User: Which surface does this nanobody cover on its target, a DUF551 domain-containing protein from the Acinetobacter calcoaceticus/baumannii complex?

Target: MIDLNKEREAFEALPQIKSILVNEEFYFSTLSMNYKSNKPDHLHCVYFINGAWYSWQEKAKAQAVPEWISVKEQLPELETDVLVVFKGNIIQAGLYQGDEGLAWWSELLDGWDLDFEKVTLWKPLMNIPNEIGAEG

Starting nanobody: EVQLVESGGGLVQAGESLRLSCAASGSIENADFMGWYRQPPGKQREGVAAIFRDGRIEYAESVKGRFAISKANAKNTVYLQMNSLRPEDTAVYYCKVFYRKRLYWGQGTQVTVSS

Computed backbone of the complex, before any changes:
């Protein structure tokens, strides 16, 4: 998972790419997610930019790390092990139903520590991009 | 569903002992966790003692050597033996159980230790 707008901004800031985009009539198509030109004699530059853009995206995908998710924005699936930030540490925990409402629980680290209810950030256990599991 | 009811609290003098009981309304024989927590006046609820499914027992540092947790599966009851009580042990004591992927709490029992 990568933020394509952020990656495009960084890619277009590269001096070699910036020089081409400033000095020639190219545009980025949000329909095809690549660069195009209104001038037919710029095809070699279009091929160059799009080849570089493809390579940039592949490098970014290989380096992508899942972001921490706020419990205020989204909760994990119940009864599913995830990583949480707790007392400055990253630990494995799950979100469960209880008498006092939803509560975080970690069998390994906090069977009796109520401070666990102060979890504000989580992310999936797996260090692989979210889109690997998209087909379910 | 399980209800937990604590009992055995009260007013005692420093150095005395109390035994708390937590009775469950249904079977909790294979619970993943059974434990005691306490909430001192004006403070957050804190862990005191716990028994895990594999039999591991943990204690808060402040009660090690003075408190003992135990269970009686046939009675669906968890106990907390509290010896050598101190004024700083004054709190509402709560029982907590994690059973079949659900967390249960008791309503609490007051323990007051006077100097």
């Amino acid at each position: 998972m990568i933020d394509l707008n952020k990656e495009r901004e960084a890619f277009e800031a590269l001096p070699q790419i910036k020089s081409i985009l400033v000095n020639e009539e190219f545009y980025f198509s949000t329909l095809s997610m690549n660069y195009k030109s209104n001038k037919p004699d710029h095809l070699h530059c279009v091929y160059f930019i799009n080849g570089a853009w493809y390579s940039w995206q592949e490098k970014a995908k290989a380096q992508a790390v899942p972001e921490w998710i706020s419990v205020k924005e989204q909760l994990p699936e119940l009864e599913t092990d995830v990583l949480v930030v707790f007392k400055g540490n990253i630990i494995q925990a799950g979100l469960y139903q209880g008498d006092e409402g939803l509560a975080w629980w970690s069998e390994l680290l906090d069977g009796w520590d109520l401070d666990f209810e102060k979890v504000t950030l989580w992310k999936p256990l797996m260090n692989i991009p979210n889109e690997i599991g998209a087909e379910g | 569903e399980v209800q937990l009811v604590e009992s055995g609290g009260g007013l005692v003098q420093a150095g005395e002992s109390l035994r708390l009981s937590c009775a469950a309304s249904g079977s909790i024989e294979n619970a993943d966790f059974m434990g005691w927590y306490r909430q001192p006046p004006g403070k957050q609820r804190e862990g005191v003692a716990a028994i895990f499914r594999d039999g591991r027992i943990e204690y808060a540092e402040s009660v090690k050597g003075r408190f003992a947790i135990s269970k009686a599966n046939a009675k669906n009851t968890v106990y907390l033996q509290m010896n050598s009580l101190r004024p700083e042990d004054t709190a509402v004591y709560y029982c907590k159980v994690f059973y079949r992927k659900r967390l249960y709490w008791g309503q609490g029992t007051q323990v007051t230790v006077s100097s």

Reply: It covers an aromatic patch, target Y96, W105 and W112, bordered by acidic E79, D99 and E100. Numbering is sequential along each chain, not an antibody scheme. All structures and binding changes here are computed, not measured. Each variant is compared with the parent, the best design so far.

User: Binder A50 sits against target W112, and binder Y104 against target D99. How would A50L+Y104S fare?

Reply: Likely far worse than the parent, with no reliable pose. Leucine may crowd the tryptophan, though either swap could be responsible.

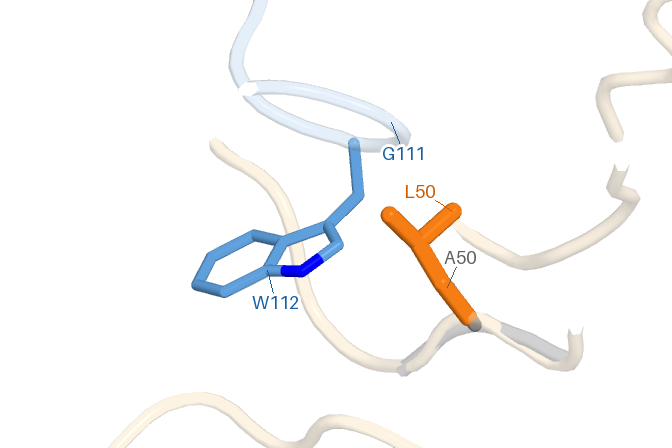
A50L overlaid on the parent's pose near target G111 and W112, with old side chains gray, new ones orange and target residues blue. Throughout, dashed lines are the polar contacts of just the one model drawn; the text follows the consensus of the predictions, so the two can differ.

User: Binder F52 grazes target E107 and G111, while binder R102 and Y104 touch target Q97 and D99. How does F52L+R102Y+Y104R bind?

Reply: More weakly, the prediction says. Its placement is uncertain, so contacts offer no explanation.

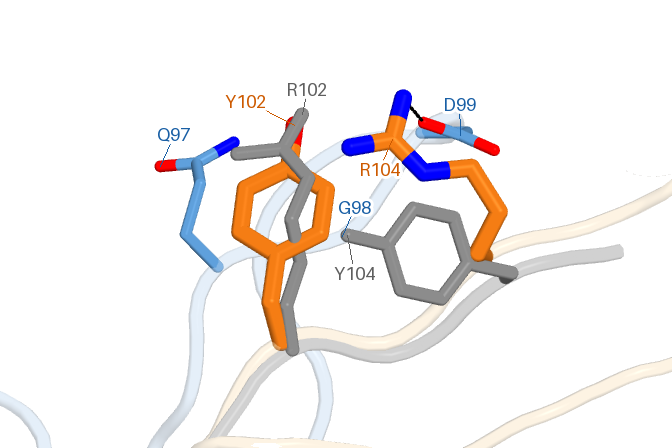
R102Y and Y104R with target Q97, G98 and D99.

User: Binder E58 touches target W112, binder K101 meets target Y96 and salt-bridges E79, and binder R102 touches target Q97. Is E58G+K101R+R102G a poorer binder?

Reply: Yes, predicted far poorer, with no settled pose. Two glycines remove side-chain contacts and may loosen the binder.

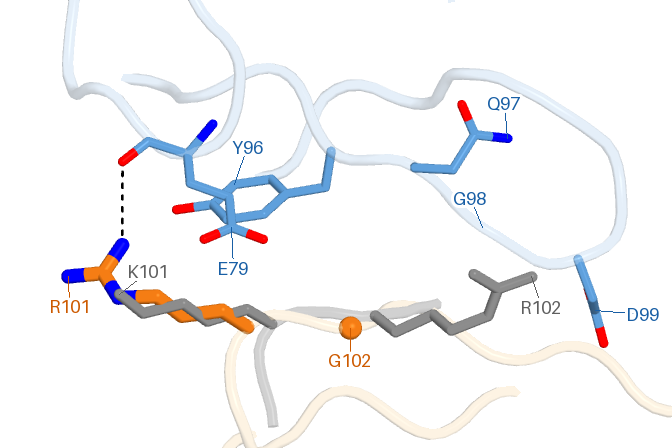
K101R and R102G with target E79, Y96 and Q97.

User: Binder L103 rests on target A103 and W105 and pairs its backbone with Q97 and D99. With binder E58 against target W112, what does E58L+L103E do?

Reply: It greatly weakens predicted binding, leaving no dependable pose. Glutamate plausibly suits that hydrophobic spot poorly.

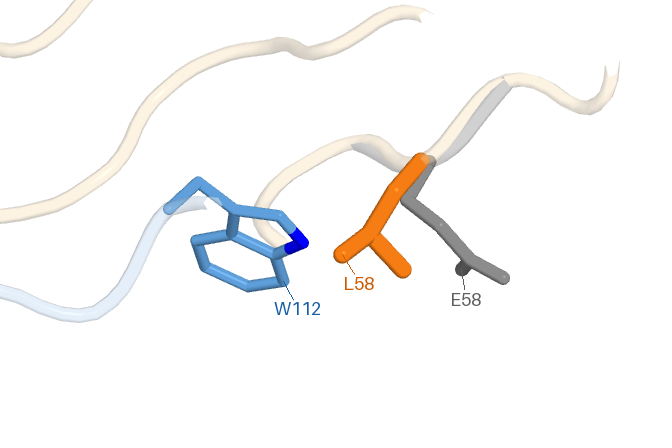
E58L overlaid on the parent's pose beside target W112.

User: Binder F52 and R56 brush target E107, and binder R102 and Y104 touch target Q97 and D99. Does F52L+R56Y+R102D+Y104D at least match the parent?

Reply: No, it is predicted to fall far short. The pose is unresolved, but the new aspartates might repel target D99 and E100.

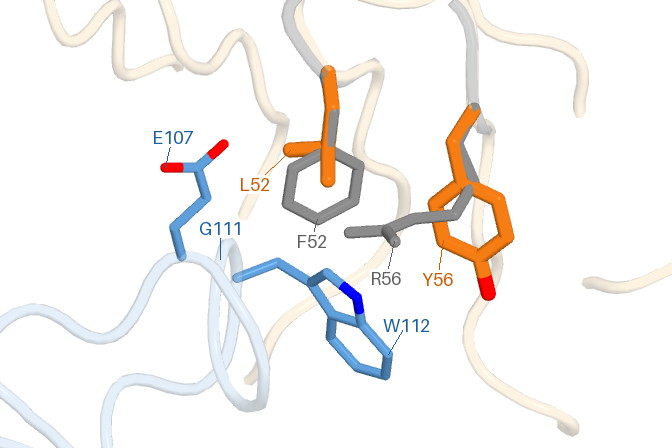
F52L and R56Y overlaid on the parent's pose near target E107, G111 and W112.

User: Binder F33 covers target W105, G111 and W112, and binder F52 skims target G111. Binder K101 pairs with target E79, and binder L103 meets target A103 and W105. Is F33Y+F52M+K101H+L103V predicted better?

Reply: No, far worse, without a trustworthy pose. Histidine probably forfeits the salt bridge, and valine has less reach.

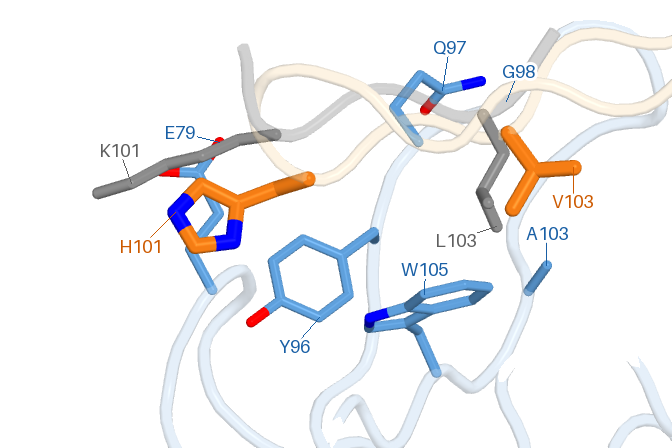
K101H and L103V overlaid on the parent's pose near target E79, Y96 and W105.

User: Binder A50 touches target W112, and binder K96 and L103 touch target W105. How would A50S+K96W+L103H fare?

Reply: Likely far worse, with no clear placement. Serine and histidine may be too polar here, or the added tryptophan too bulky.

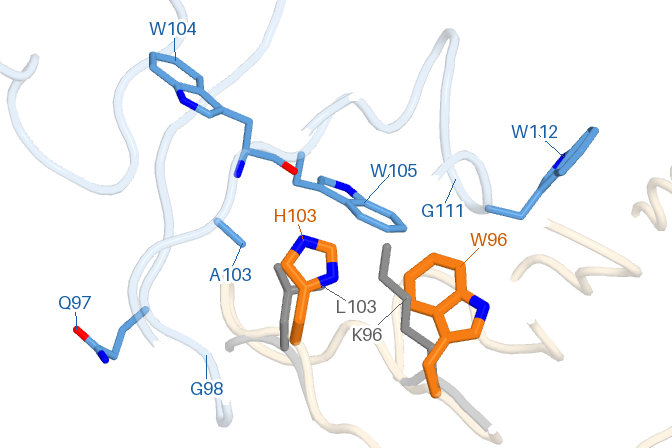
L103H and K96W overlaid on the parent's pose near target A103, W105 and W112.

User: Binder E58 lies on target W112, and binder Y104 on target D99. How does E58N+Y104N bind?

Reply: More tightly, as modelled, so it becomes the parent. Binder N58 touches target L109 and W112 and hydrogen-bonds to the L109 backbone. Binder N104 hydrogen-bonds to target D99. Neutral amides can donate hydrogen bonds, and shedding a negative charge may suit this acidic surface.

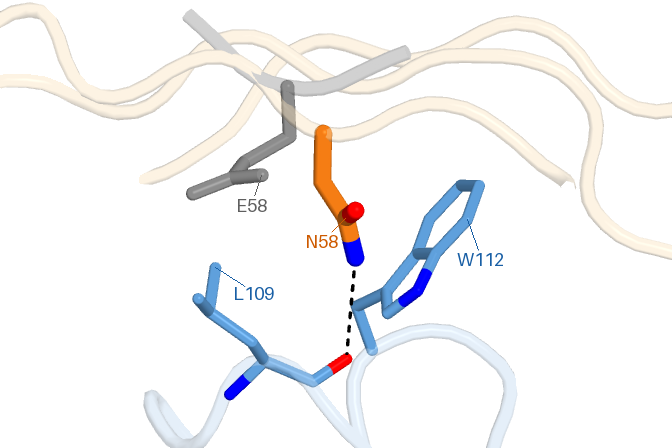
E58N with target L109 and W112.

User: Binder F33 now touches target W105 and W112, and binder R56 bonds to the target's E107 backbone. Binder K96 grazes target W112, and binder L103 meets target A103. Is F33Y+R56K+K96E+L103V poorer?

Reply: Yes, predicted much poorer, with no credible pose. Reversing a positive charge against an acidic target is one possible cause.

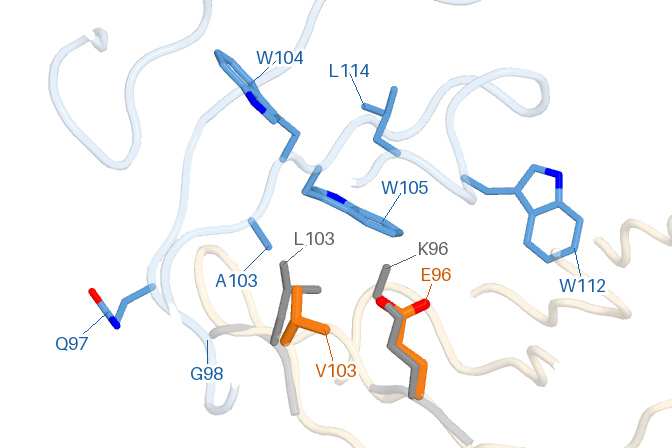
L103V and K96E overlaid on the parent's pose near target A103, W105 and W112.

User: Binder D32 sits near like-charged target E107, and binder F52 touches target L109. What does D32K+F52Y do?

Reply: It sharply weakens predicted binding, and the pose becomes uncertain. The parent's contacts don't explain this, since lysine should relieve the repulsion.

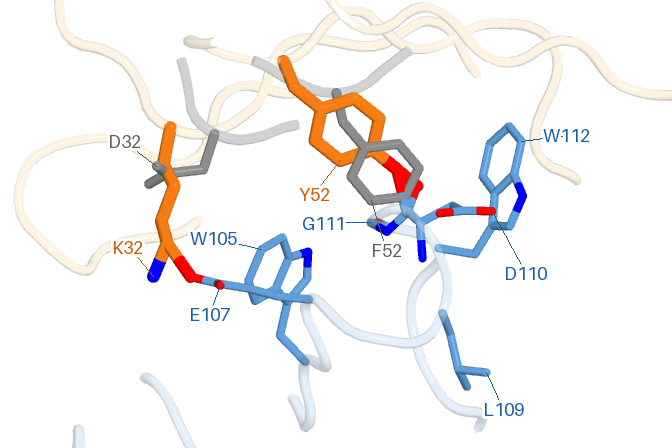
F52Y and D32K with target W105, E107 and L109.

User: Binder N58 bonds to target L109, binder F98 lies on target Y96 and W105, and binder L103 on target A103. Does N58Y+F98W+L103R hold up to the parent?

Reply: No, it is expected to fall well short, lacking a firm pose. Larger rings may crowd the site, and arginine puts charge in a hydrophobic spot.

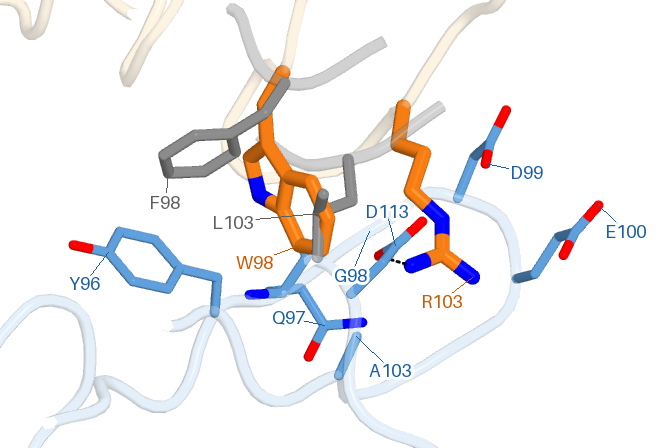
L103R and F98W with target Y96, D99 and A103.

User: Binder E29 has no lasting contact, and binder R102 touches target Q97. Is E29A+R102Y predicted better?

Reply: No, far worse. No convincing pose emerges, and the cause is unclear.

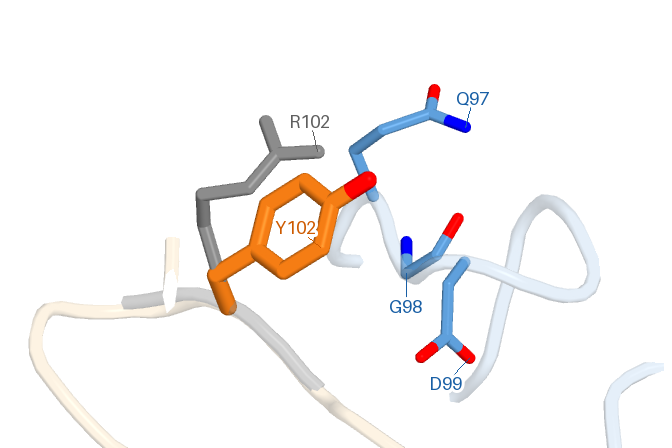
R102Y with target Q97, G98 and D99.

User: Binder F52, R102 and L103 touch target L109, Q97 and A103, respectively. How would F52Y+R102Y+L103F fare?

Reply: Likely better, making it the new parent. Binder F103 keeps the backbone pairing and reaches target Y96, A103 and W105. Binder Y102 lies along target Q97 to D99. Binder Y52 touches target W105 and D110 and bonds to the G111 backbone.

Binder N58 trades packing on target L109 for a bond to D110, while binder Y37 and R56 lose bonds to the target backbone. Both tyrosines appear in earlier losing variants, so they may depend on F103 filling the aromatic patch, though no variant isolates it.

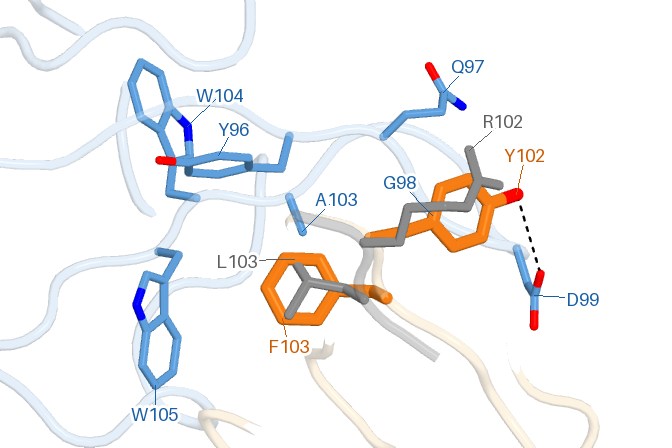
L103F and R102Y with target Y96, Q97, D99 and W105.

User: Binder D32 touches target W105 near E107, binder N104 bonds to target D99, and binder M34 and Y99 lack steady contacts. How does D32K+M34A+Y99L+N104Y bind?

Reply: More tightly by prediction, so these swaps carry forward. Binder K32 salt-bridges target E107, while binder A34 and L99 stay off the interface. The restored Y104 only brushes target D99, but binder W105 gains contact there, and binder Y102 bonds to the target's G98 backbone. Turning repulsion into attraction plausibly helps, although D32K's earlier loss alongside F52Y suggests context matters.

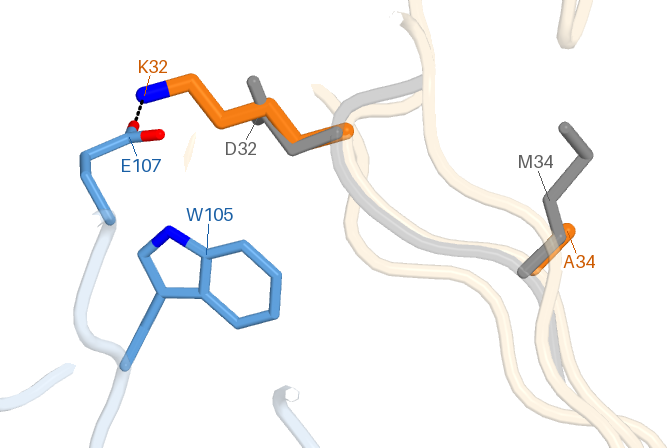
D32K and M34A with target W105 and E107.

User: Binder F33 rests on target W105, and binder E29 and R100 have no stable contacts. Is E29A+F33M+R100N poorer?

Reply: No, it is predicted about equivalent, and the parent stays. Binder M33 still touches target W105, so methionine seems an adequate hydrophobic substitute. The other two positions remain off the interface, and binder N58 adds packing on target D110.

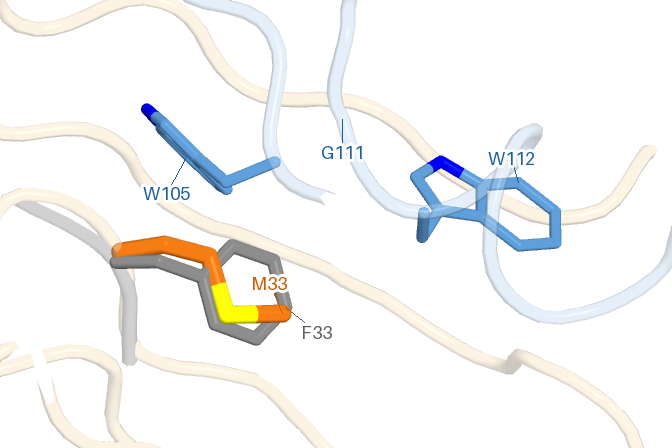
F33M with target W105, G111 and W112.

User: Which design is best overall?

Reply: It carries D32K+M34A+F52Y+E58N+Y99L+R102Y+L103F. Its predicted binding is far better than the start's, with a moderately confident interface.

Sequence: EVQLVESGGGLVQAGESLRLSCAASGSIENAKFAGWYRQPPGKQREGVAAIYRDGRINYAESVKGRFAISKANAKNTVYLQMNSLRPEDTAVYYCKVFLRKYFYWGQGTQVTVSS

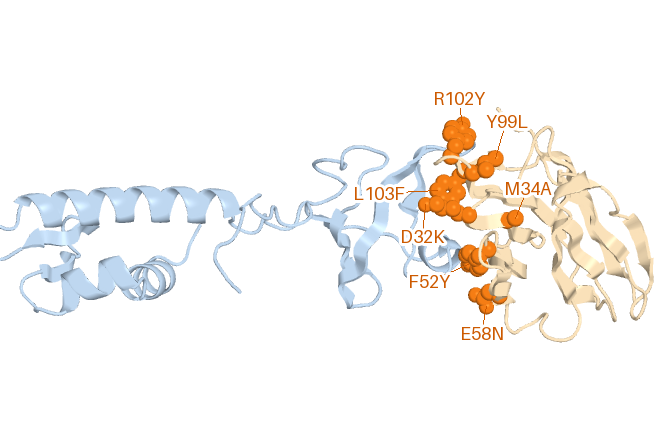
The final complex, target pale blue and binder pale orange, with side chains changed from the start as orange spheres.

User: What does this target want from a binder?

Reply: The predictions favor hydrophobic cover for its aromatic patch: binder F98 and F103 on target Y96 and W105, phenylalanine or methionine at binder 33, and small A50 and aromatic Y37 against target W112. Binder F103 also pairs backbones with target Q97 and D99, while binder Y52 and Y102 combine packing with hydrogen bonds.

Around the acidic rim, they favor positive charges and hydrogen-bond donors. Binder K32 meets target E107, binder R45 meets E100, binder R56 and N58 meet D110, and binder K96 meets D115.

They disfavor added acids at the interface, glycines in place of contacting side chains, and charged, polar or shorter residues at binder 103. These lessons come from combined swaps, and the same swap can appear in both a predicted gain and a predicted loss.